A phenylalanine in a loop of the target, a DUF5615 domain-containing protein from Bacteroidota, marked the site addressed by this nanobody, with a helix on one side and a short strand nearby. All structures here were modeled, so every effect on binding should be read as a prediction, not a measurement.

Target sequence: MPKPDDYSFVADENFDFAVVKQLRAKGFSVLAIAESFSSIPDPQVLQIAVDRQSILLTEDKDFGELVHRLRMAHCGILLVRLLKMDSAEKSERVIDVIMSQGNELVNSFSVLSNEQLRIRPAK

Starting nanobody: QVQLVESGGGLVQAGGSLRLSCAASGSTSSIWLMGWYRQAPGKQRELVAAIFISGATTLADSVKGRFTISRGNAKNTVYLQMNSLSVEDTAVYYCAANVNKRVDRIGDAKNVDYWGQGTQVTVSS

This is the structural model for those sequences.
């Protein structure tokens, strides 16, 4: 079972902060870009996550381009695409994924949608 | 096992400039964040600027547009360029380094792993 010390996260500046708070309440380390920076480019956000060896939490699909087309390194990306869902429901879904699938998220590009979690492991 | 040595402090006239340097030695490959804090008399130590190994930076609102943080070619040296100085910038400036990657917030002095000895900056009017 994943434990708080096993994982750390970086949350992109537009990521739902309710989810950040819930992760911190569970003991996980989350660096929220919005709390530490004013407006930095997505490539630098990803590099900060790599520097911390952290899974990047984002709702911005453009990180897919950085990883797949531009081949930028990462330590895991969880792209959250939960449509028409309030912050409480979103928090529960994301926490459930992290608690059940955390090991599989490391070094993977993963997409959580309303229908499923798709995990693309590093090649 | 990291040592930080500051230099470049001193007395400067208001409106002037000063450049601080911090050299890191020891187990420097584990450092992922370096920065500068300052402590004015009677106040708490506060973040001035920080730089990640990736080159991303953050600056306190009070110094934006006046101060710049940068890293030297060897990446073990960090500089703080301070321009347009005022008497409110008078403080002891401390170099700081983080090796522990499990911090939630940049700029909390309690999360700093290594401190330099401090260098005094005094701005005269």
């Amino acid at each position: 079972m994943p434990k708080p010390d096993d994982y750390s996260f970086v949350a992109d500046e537009n990521f739902d902060f309710a989810v950040v708070k819930q992760l911190r309440a569970k003991g996980f380390s989350v660096l929220a870009i919005a709390e530490s920076f004013s407006s930095i480019p997505d490539p630098q956000v990803l590099q900060i996550a790599v520097d911390r060896q952290s899974i990047l939490l984002t709702e911005d699909k453009d990180f897919g381009e950085l990883v797949h087309r531009l081949r930028m390194a990462h330590c895991g990306i969880l792209l959250v695409r939960l449509l028409k869902m309030d912050s409480a429901e979103k928090s529960e879904r994301v926490i459930d994924v992290i608690m059940s699938q955390g090991n599989e998220l490391v070094n993977s590009f993963s997409v959580l949608s309303n229908e499923q979690l798709r995990i693309r492991p590093a090649k | 096992q990291v040592q930080l040595v500051e230099s470049g402090g001193g007395l400067v006239q208001a409106g002037g400039s000063l450049r601080l340097s911090c050299a890191a030695s020891g187990s420097t490959s584990s450092i992922w964040l370096m920065g500068w804090y300052r402590q004015a008399p009677g106040k708490q130590r506060e973040l001035v600027a920080a730089i990640f190994i990736s080159g991303a930076t953050t600056l306190a609102d009070s110094v934006k547009g006046r101060f710049t943080i940068s890293r030297g070619n060897a990446k073990n040296t960090v500089y703080l360029q301070m321009n347009s100085l005022s008497v409110e910038d008078t403080a002891v400036y401390y170099c700081a380094a983080n090796v522990n990657k499990r911090v939630d917030r940049i700029g909390d002095a309690k999360n700093v792993d290594y401190w330099g000895q401090g260098t005094q900056v005094t701005v005269s009017s």

Numbering runs sequentially along each chain and follows no antibody scheme. At the start, that phenylalanine, target F37, lay against F52 and T58 of the binder's CDR2 loop, which also met target helix residues Q44, Q47, I48 and D51. Binder W32 in CDR1 rested on target R52, while CDR3 reached from R52 across to target R24, L31 and S36.

The binder edit D104L was predicted to impair binding severely. In CDR3, D104 had formed a salt bridge with target R24 and hydrogen bonds to target S29 and the backbone of V30. Leucine is similar in size but has neither charge nor side-chain hydrogen-bonding groups, which probably explains why the nanobody could no longer be placed reliably.

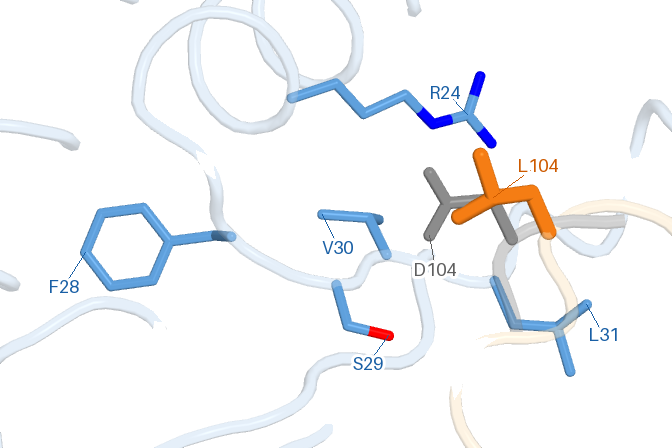
Binder edit D104L is shown with the old side chain in gray, the new one in orange, and target residues including R24, S29 and V30 in blue. Dashes in these pictures mark polar contacts in a single prediction; the text follows the consensus of the predictions, so the two can differ.

D104Y scored below the starting design, and its position on the target was uncertain. Tyrosine can form hydrogen bonds, but its hydroxyl sits at the end of a bulky, neutral ring. It was presumably a poor substitute for a short acid that met target R24 and the V30 backbone together.

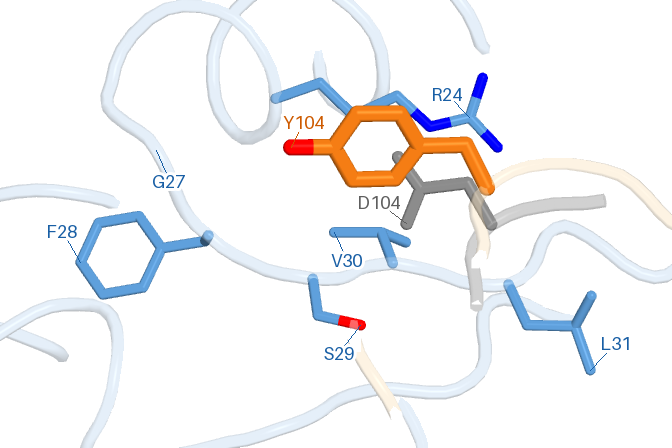
Binder edit D104Y is shown beside target R24, S29 and V30.

With I53S+I106F, the nanobody was less likely to bind, by the model, than the starting design. Binder I53 in CDR2 had leaned on target D51, and I106 in CDR3 had lain against target L31 and S36. No dependable complex emerged. Serine may have removed useful packing, or phenylalanine may have crowded its neighbors, but the effects could not be separated.

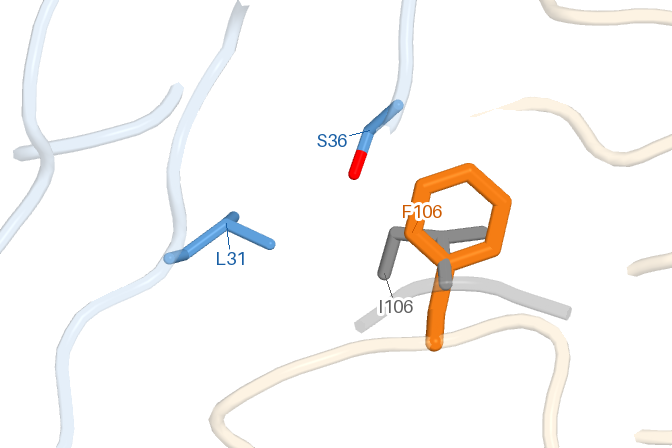
Binder edit I106F is shown with target L31 and S36.

G107D was predicted to improve binding and gave the best design so far. This CDR3 glycine had made no lasting contact, and the aspartate only grazed target E35. Nearby, binder R105 gained packing against E35, while I106 reached target F37 and lost its backbone hydrogen bond to S36. Since aspartate is less flexible than glycine, the benefit may have come through the shape of the loop.

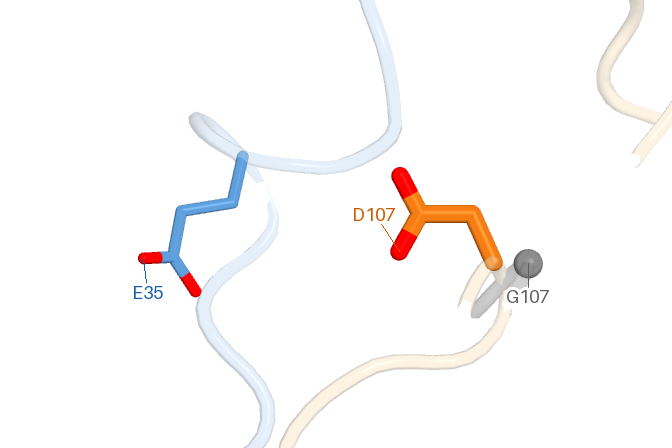
Binder edit G107D is shown near target E35.

Adding S54Y+T58M produced a variant that scored far below the G107D design. In CDR2, S54 had touched target Q47 and hydrogen-bonded to D51 through both backbone and side chain. Binder T58 had bonded to the backbone of target S36 and rested on F37. Both edits replaced a small hydroxyl residue with a larger one, but without a trustworthy structure neither could be singled out.

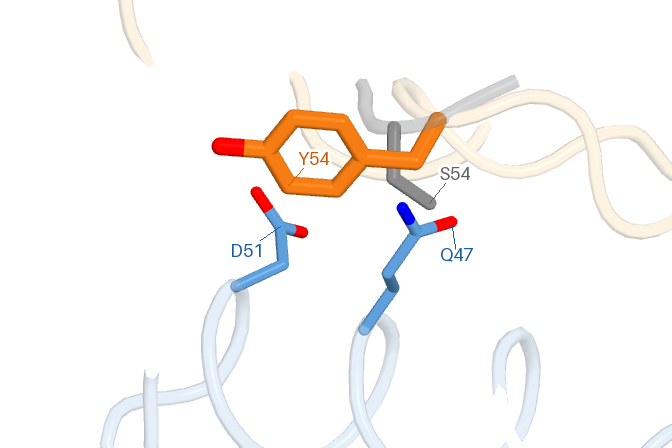
Binder edit S54Y is shown with target Q47 and D51.

I106K was expected to reduce affinity sharply. In the best design so far, the binder's isoleucine had covered target L31, S36 and F37, a largely nonpolar patch. The lysine variant found no convincing placement, plausibly because that patch offered little to compensate for burying a charge.

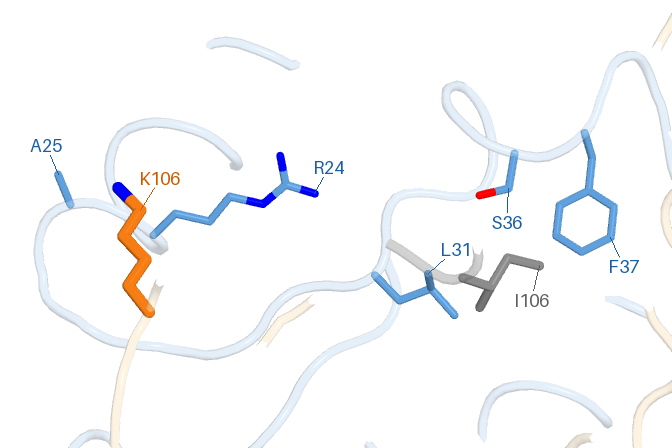
Binder edit I106K is laid onto the earlier design's pose, near target L31, S36 and F37.

At the same position, I106Y was predicted to be highly damaging, and it left the binding geometry unresolved. Tyrosine is uncharged, so charge could not be the only hazard here. A broad, rigid ring probably fitted poorly where isoleucine had met target L31 and F37.

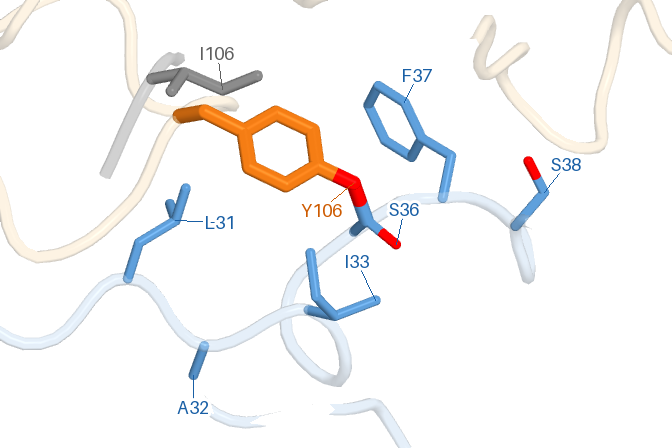
Binder edit I106Y is shown among target residues including L31, S36 and F37.

A56V scored far above the best design so far and was carried forward alongside G107D. The CDR2 alanine had touched target Q44 and I48. Valine kept those contacts and added Q47, while binder I106 regained its backbone hydrogen bond to target S36. The extra methyl groups likely filled spare room against the helix without bringing any polar group that needed a partner.

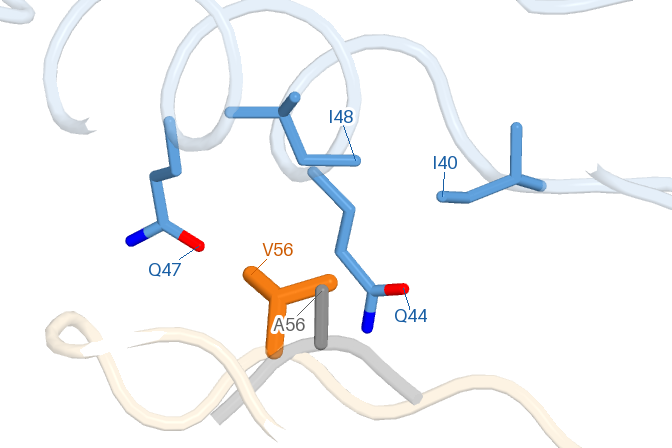
Binder edit A56V is shown with target I40, Q44, Q47 and I48.

V56L was predicted to impair binding relative to the valine design. Leucine still met target Q44 and I48 but lost Q47. Elsewhere, binder F52 gained contact with target D51, and binder I106 stopped packing against S36. These shifts suggested that the longer side chain seated the nanobody differently, and valine was retained.

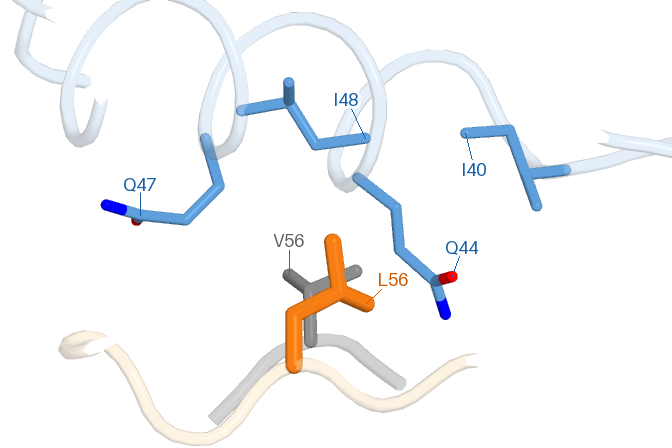
Binder edit V56L is shown beside target I40, Q44, Q47 and I48.

The D104G+D107N variant was much less likely to bind, by the model, than the best design so far. Glycine gave up the salt bridge to target R24 and the hydrogen bond to the V30 backbone, whereas binder position 107 remained at the fringe near target E35. Binder R102 and V103 gained backbone hydrogen bonds to target S29, but other contacts disappeared, including that of binder V56 with target Q47. The earlier single edits made the loss of D104 the likelier cause, although D107N was never tested alone.

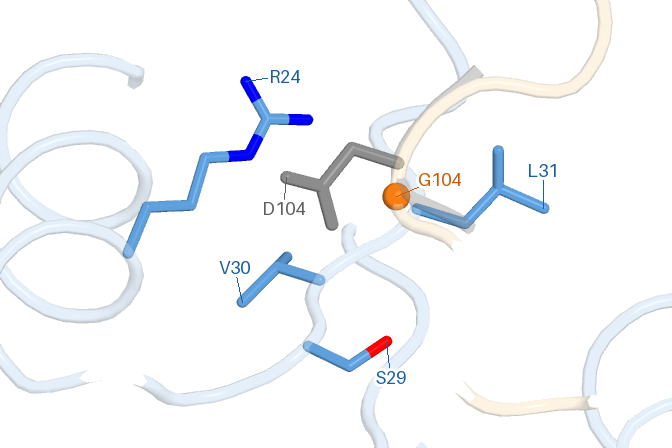
Binder edit D104G is shown with target R24, S29, V30 and L31.

S54D was expected to reduce affinity greatly. The binder's serine had hydrogen-bonded to target D51, and an aspartate would replace its hydroxyl donor with a negative charge facing another acid. Repulsion was a reasonable explanation, though there was no reliable complex in which to check it.

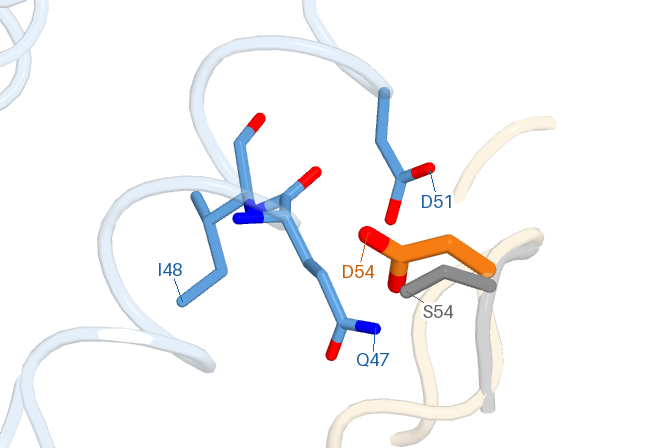
Binder edit S54D is laid onto the earlier design's pose, near target Q47, I48 and D51.

S54T scored far below the best design so far. Threonine kept a side-chain hydrogen bond to target D51 and pressed against it, but the bond from the binder's backbone was lost. Its added methyl group may have prevented a close approach, a reminder that chemically similar residues need not be interchangeable.

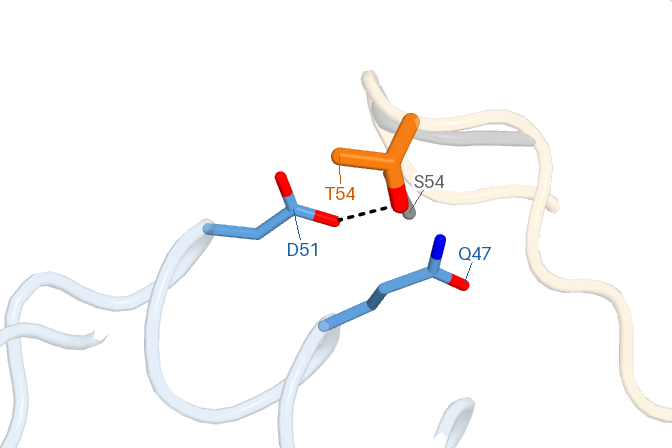
Binder edit S54T is shown beside target Q47 and D51.

I106P+D107L was predicted to be advantageous, and both edits joined V56 in the best design so far. Proline kept the contact with target L31 but gave up those with S36 and F37, which leucine only brushed. Binder R102 and V103 gained backbone hydrogen bonds to target S29, and D104 settled against target V30, while binder R102 and R105 lost bonds to the backbones of target Y7 and E35, respectively. These exchanges did not clearly explain the gain. Proline may have stiffened CDR3 in a useful shape, but neither edit could be credited alone.

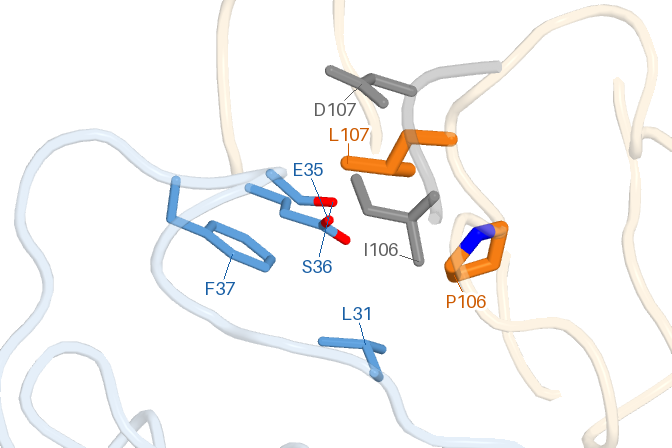
Binder edits I106P+D107L are shown with target L31, E35, S36 and F37.

Made on that design, P106W was predicted to impair binding severely. The binder's compact proline had rested on target L31, and with tryptophan no well-defined complex formed. As with tyrosine earlier, a large ring seemed to exceed the available room, and any restraint that proline placed on the loop would also have gone.

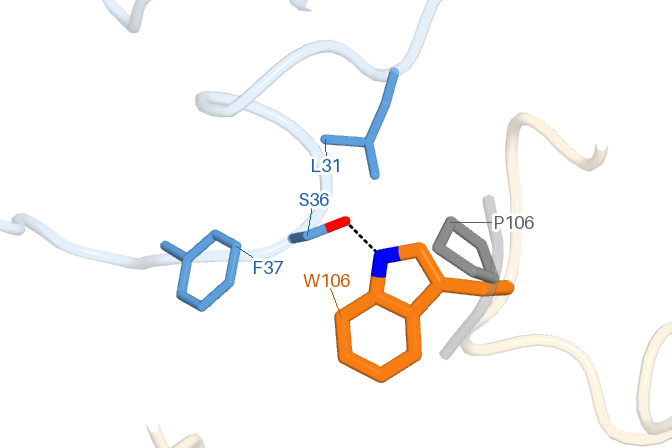
Binder edit P106W is shown near target L31, S36 and F37.

S54M scored below the best design so far. Methionine lay against target Q47 and D51 and preserved the backbone hydrogen bond to D51, while binder I53 gained one of its own to that residue. The added contacts apparently did not repay the loss of serine's hydroxyl bond.

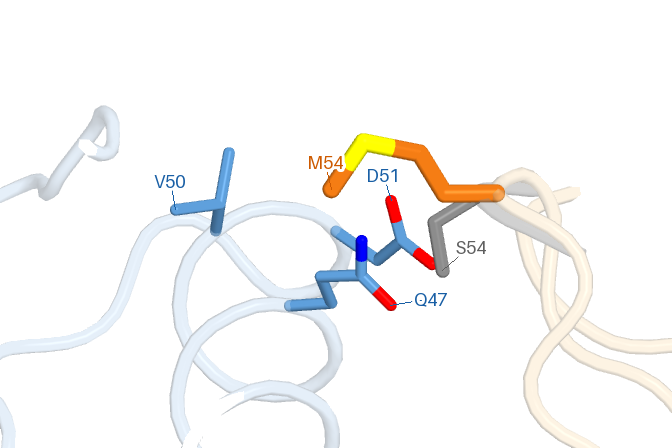
Binder edit S54M is shown with target Q47, V50 and D51.

V56F+K101W was predicted to be strongly damaging, with no credible placement on the target. Binder V56 had fitted against target Q44, Q47 and I48, while K101 in CDR3 had lain along target R52 and hydrogen-bonded to D51, R52 and Q53. Phenylalanine may have overfilled a space where even leucine scored lower, and tryptophan may have disrupted the lysine's polar contacts. Their shares of the loss remained unknown.

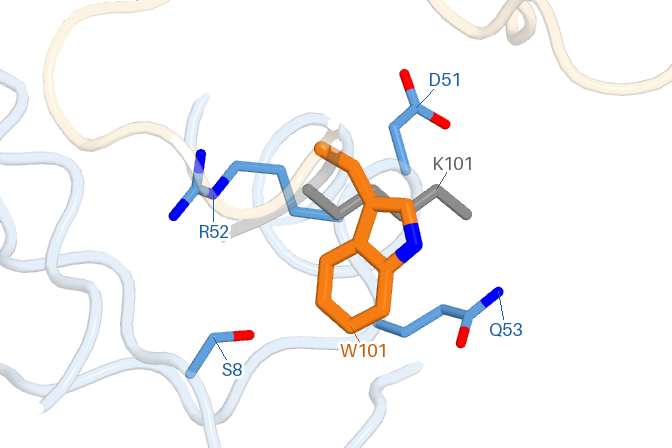
Binder edit K101W is shown with target S8, D51, R52 and Q53.

The best design overall carried A56V+I106P+G107L relative to the start, with position 107 having passed through aspartate. It scored far above the starting nanobody, and its interface was modeled with confidence.

Final nanobody: QVQLVESGGGLVQAGGSLRLSCAASGSTSSIWLMGWYRQAPGKQRELVAAIFISGVTTLADSVKGRFTISRGNAKNTVYLQMNSLSVEDTAVYYCAANVNKRVDRPLDAKNVDYWGQGTQVTVSS

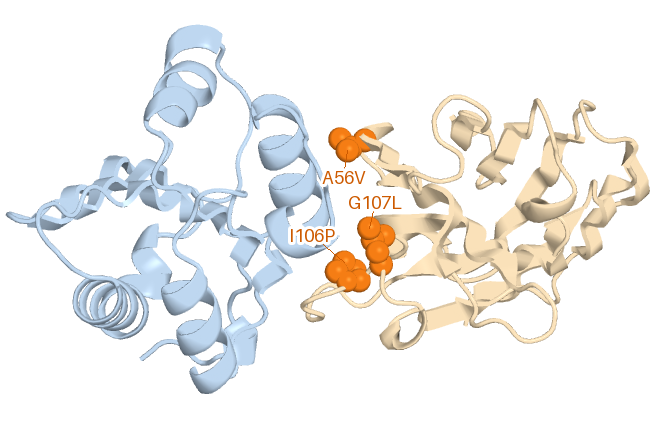
The whole final complex is shown with the target in pale blue, the binder in pale orange, and side chains that differ from the start as orange spheres.

Along this target's helix, the predictions favored small, closely fitting binder residues: serine at 54 to hydrogen-bond with target D51, and valine at 56 to cover target Q44, Q47 and I48. Binder W32 and K101 engaged target D51 and R52, and binder F52 and T58 covered target F37, although none of these was varied alone. In CDR3, the predictions favored aspartate at 104, facing target R24 and the V30 backbone, and a compact nonpolar residue at 106 against target L31, with proline scoring best when paired with leucine at 107. They argued against removing the acid at 104, replacing serine at 54 even with threonine, going larger than valine at 56, or putting lysine or an aromatic ring at 106.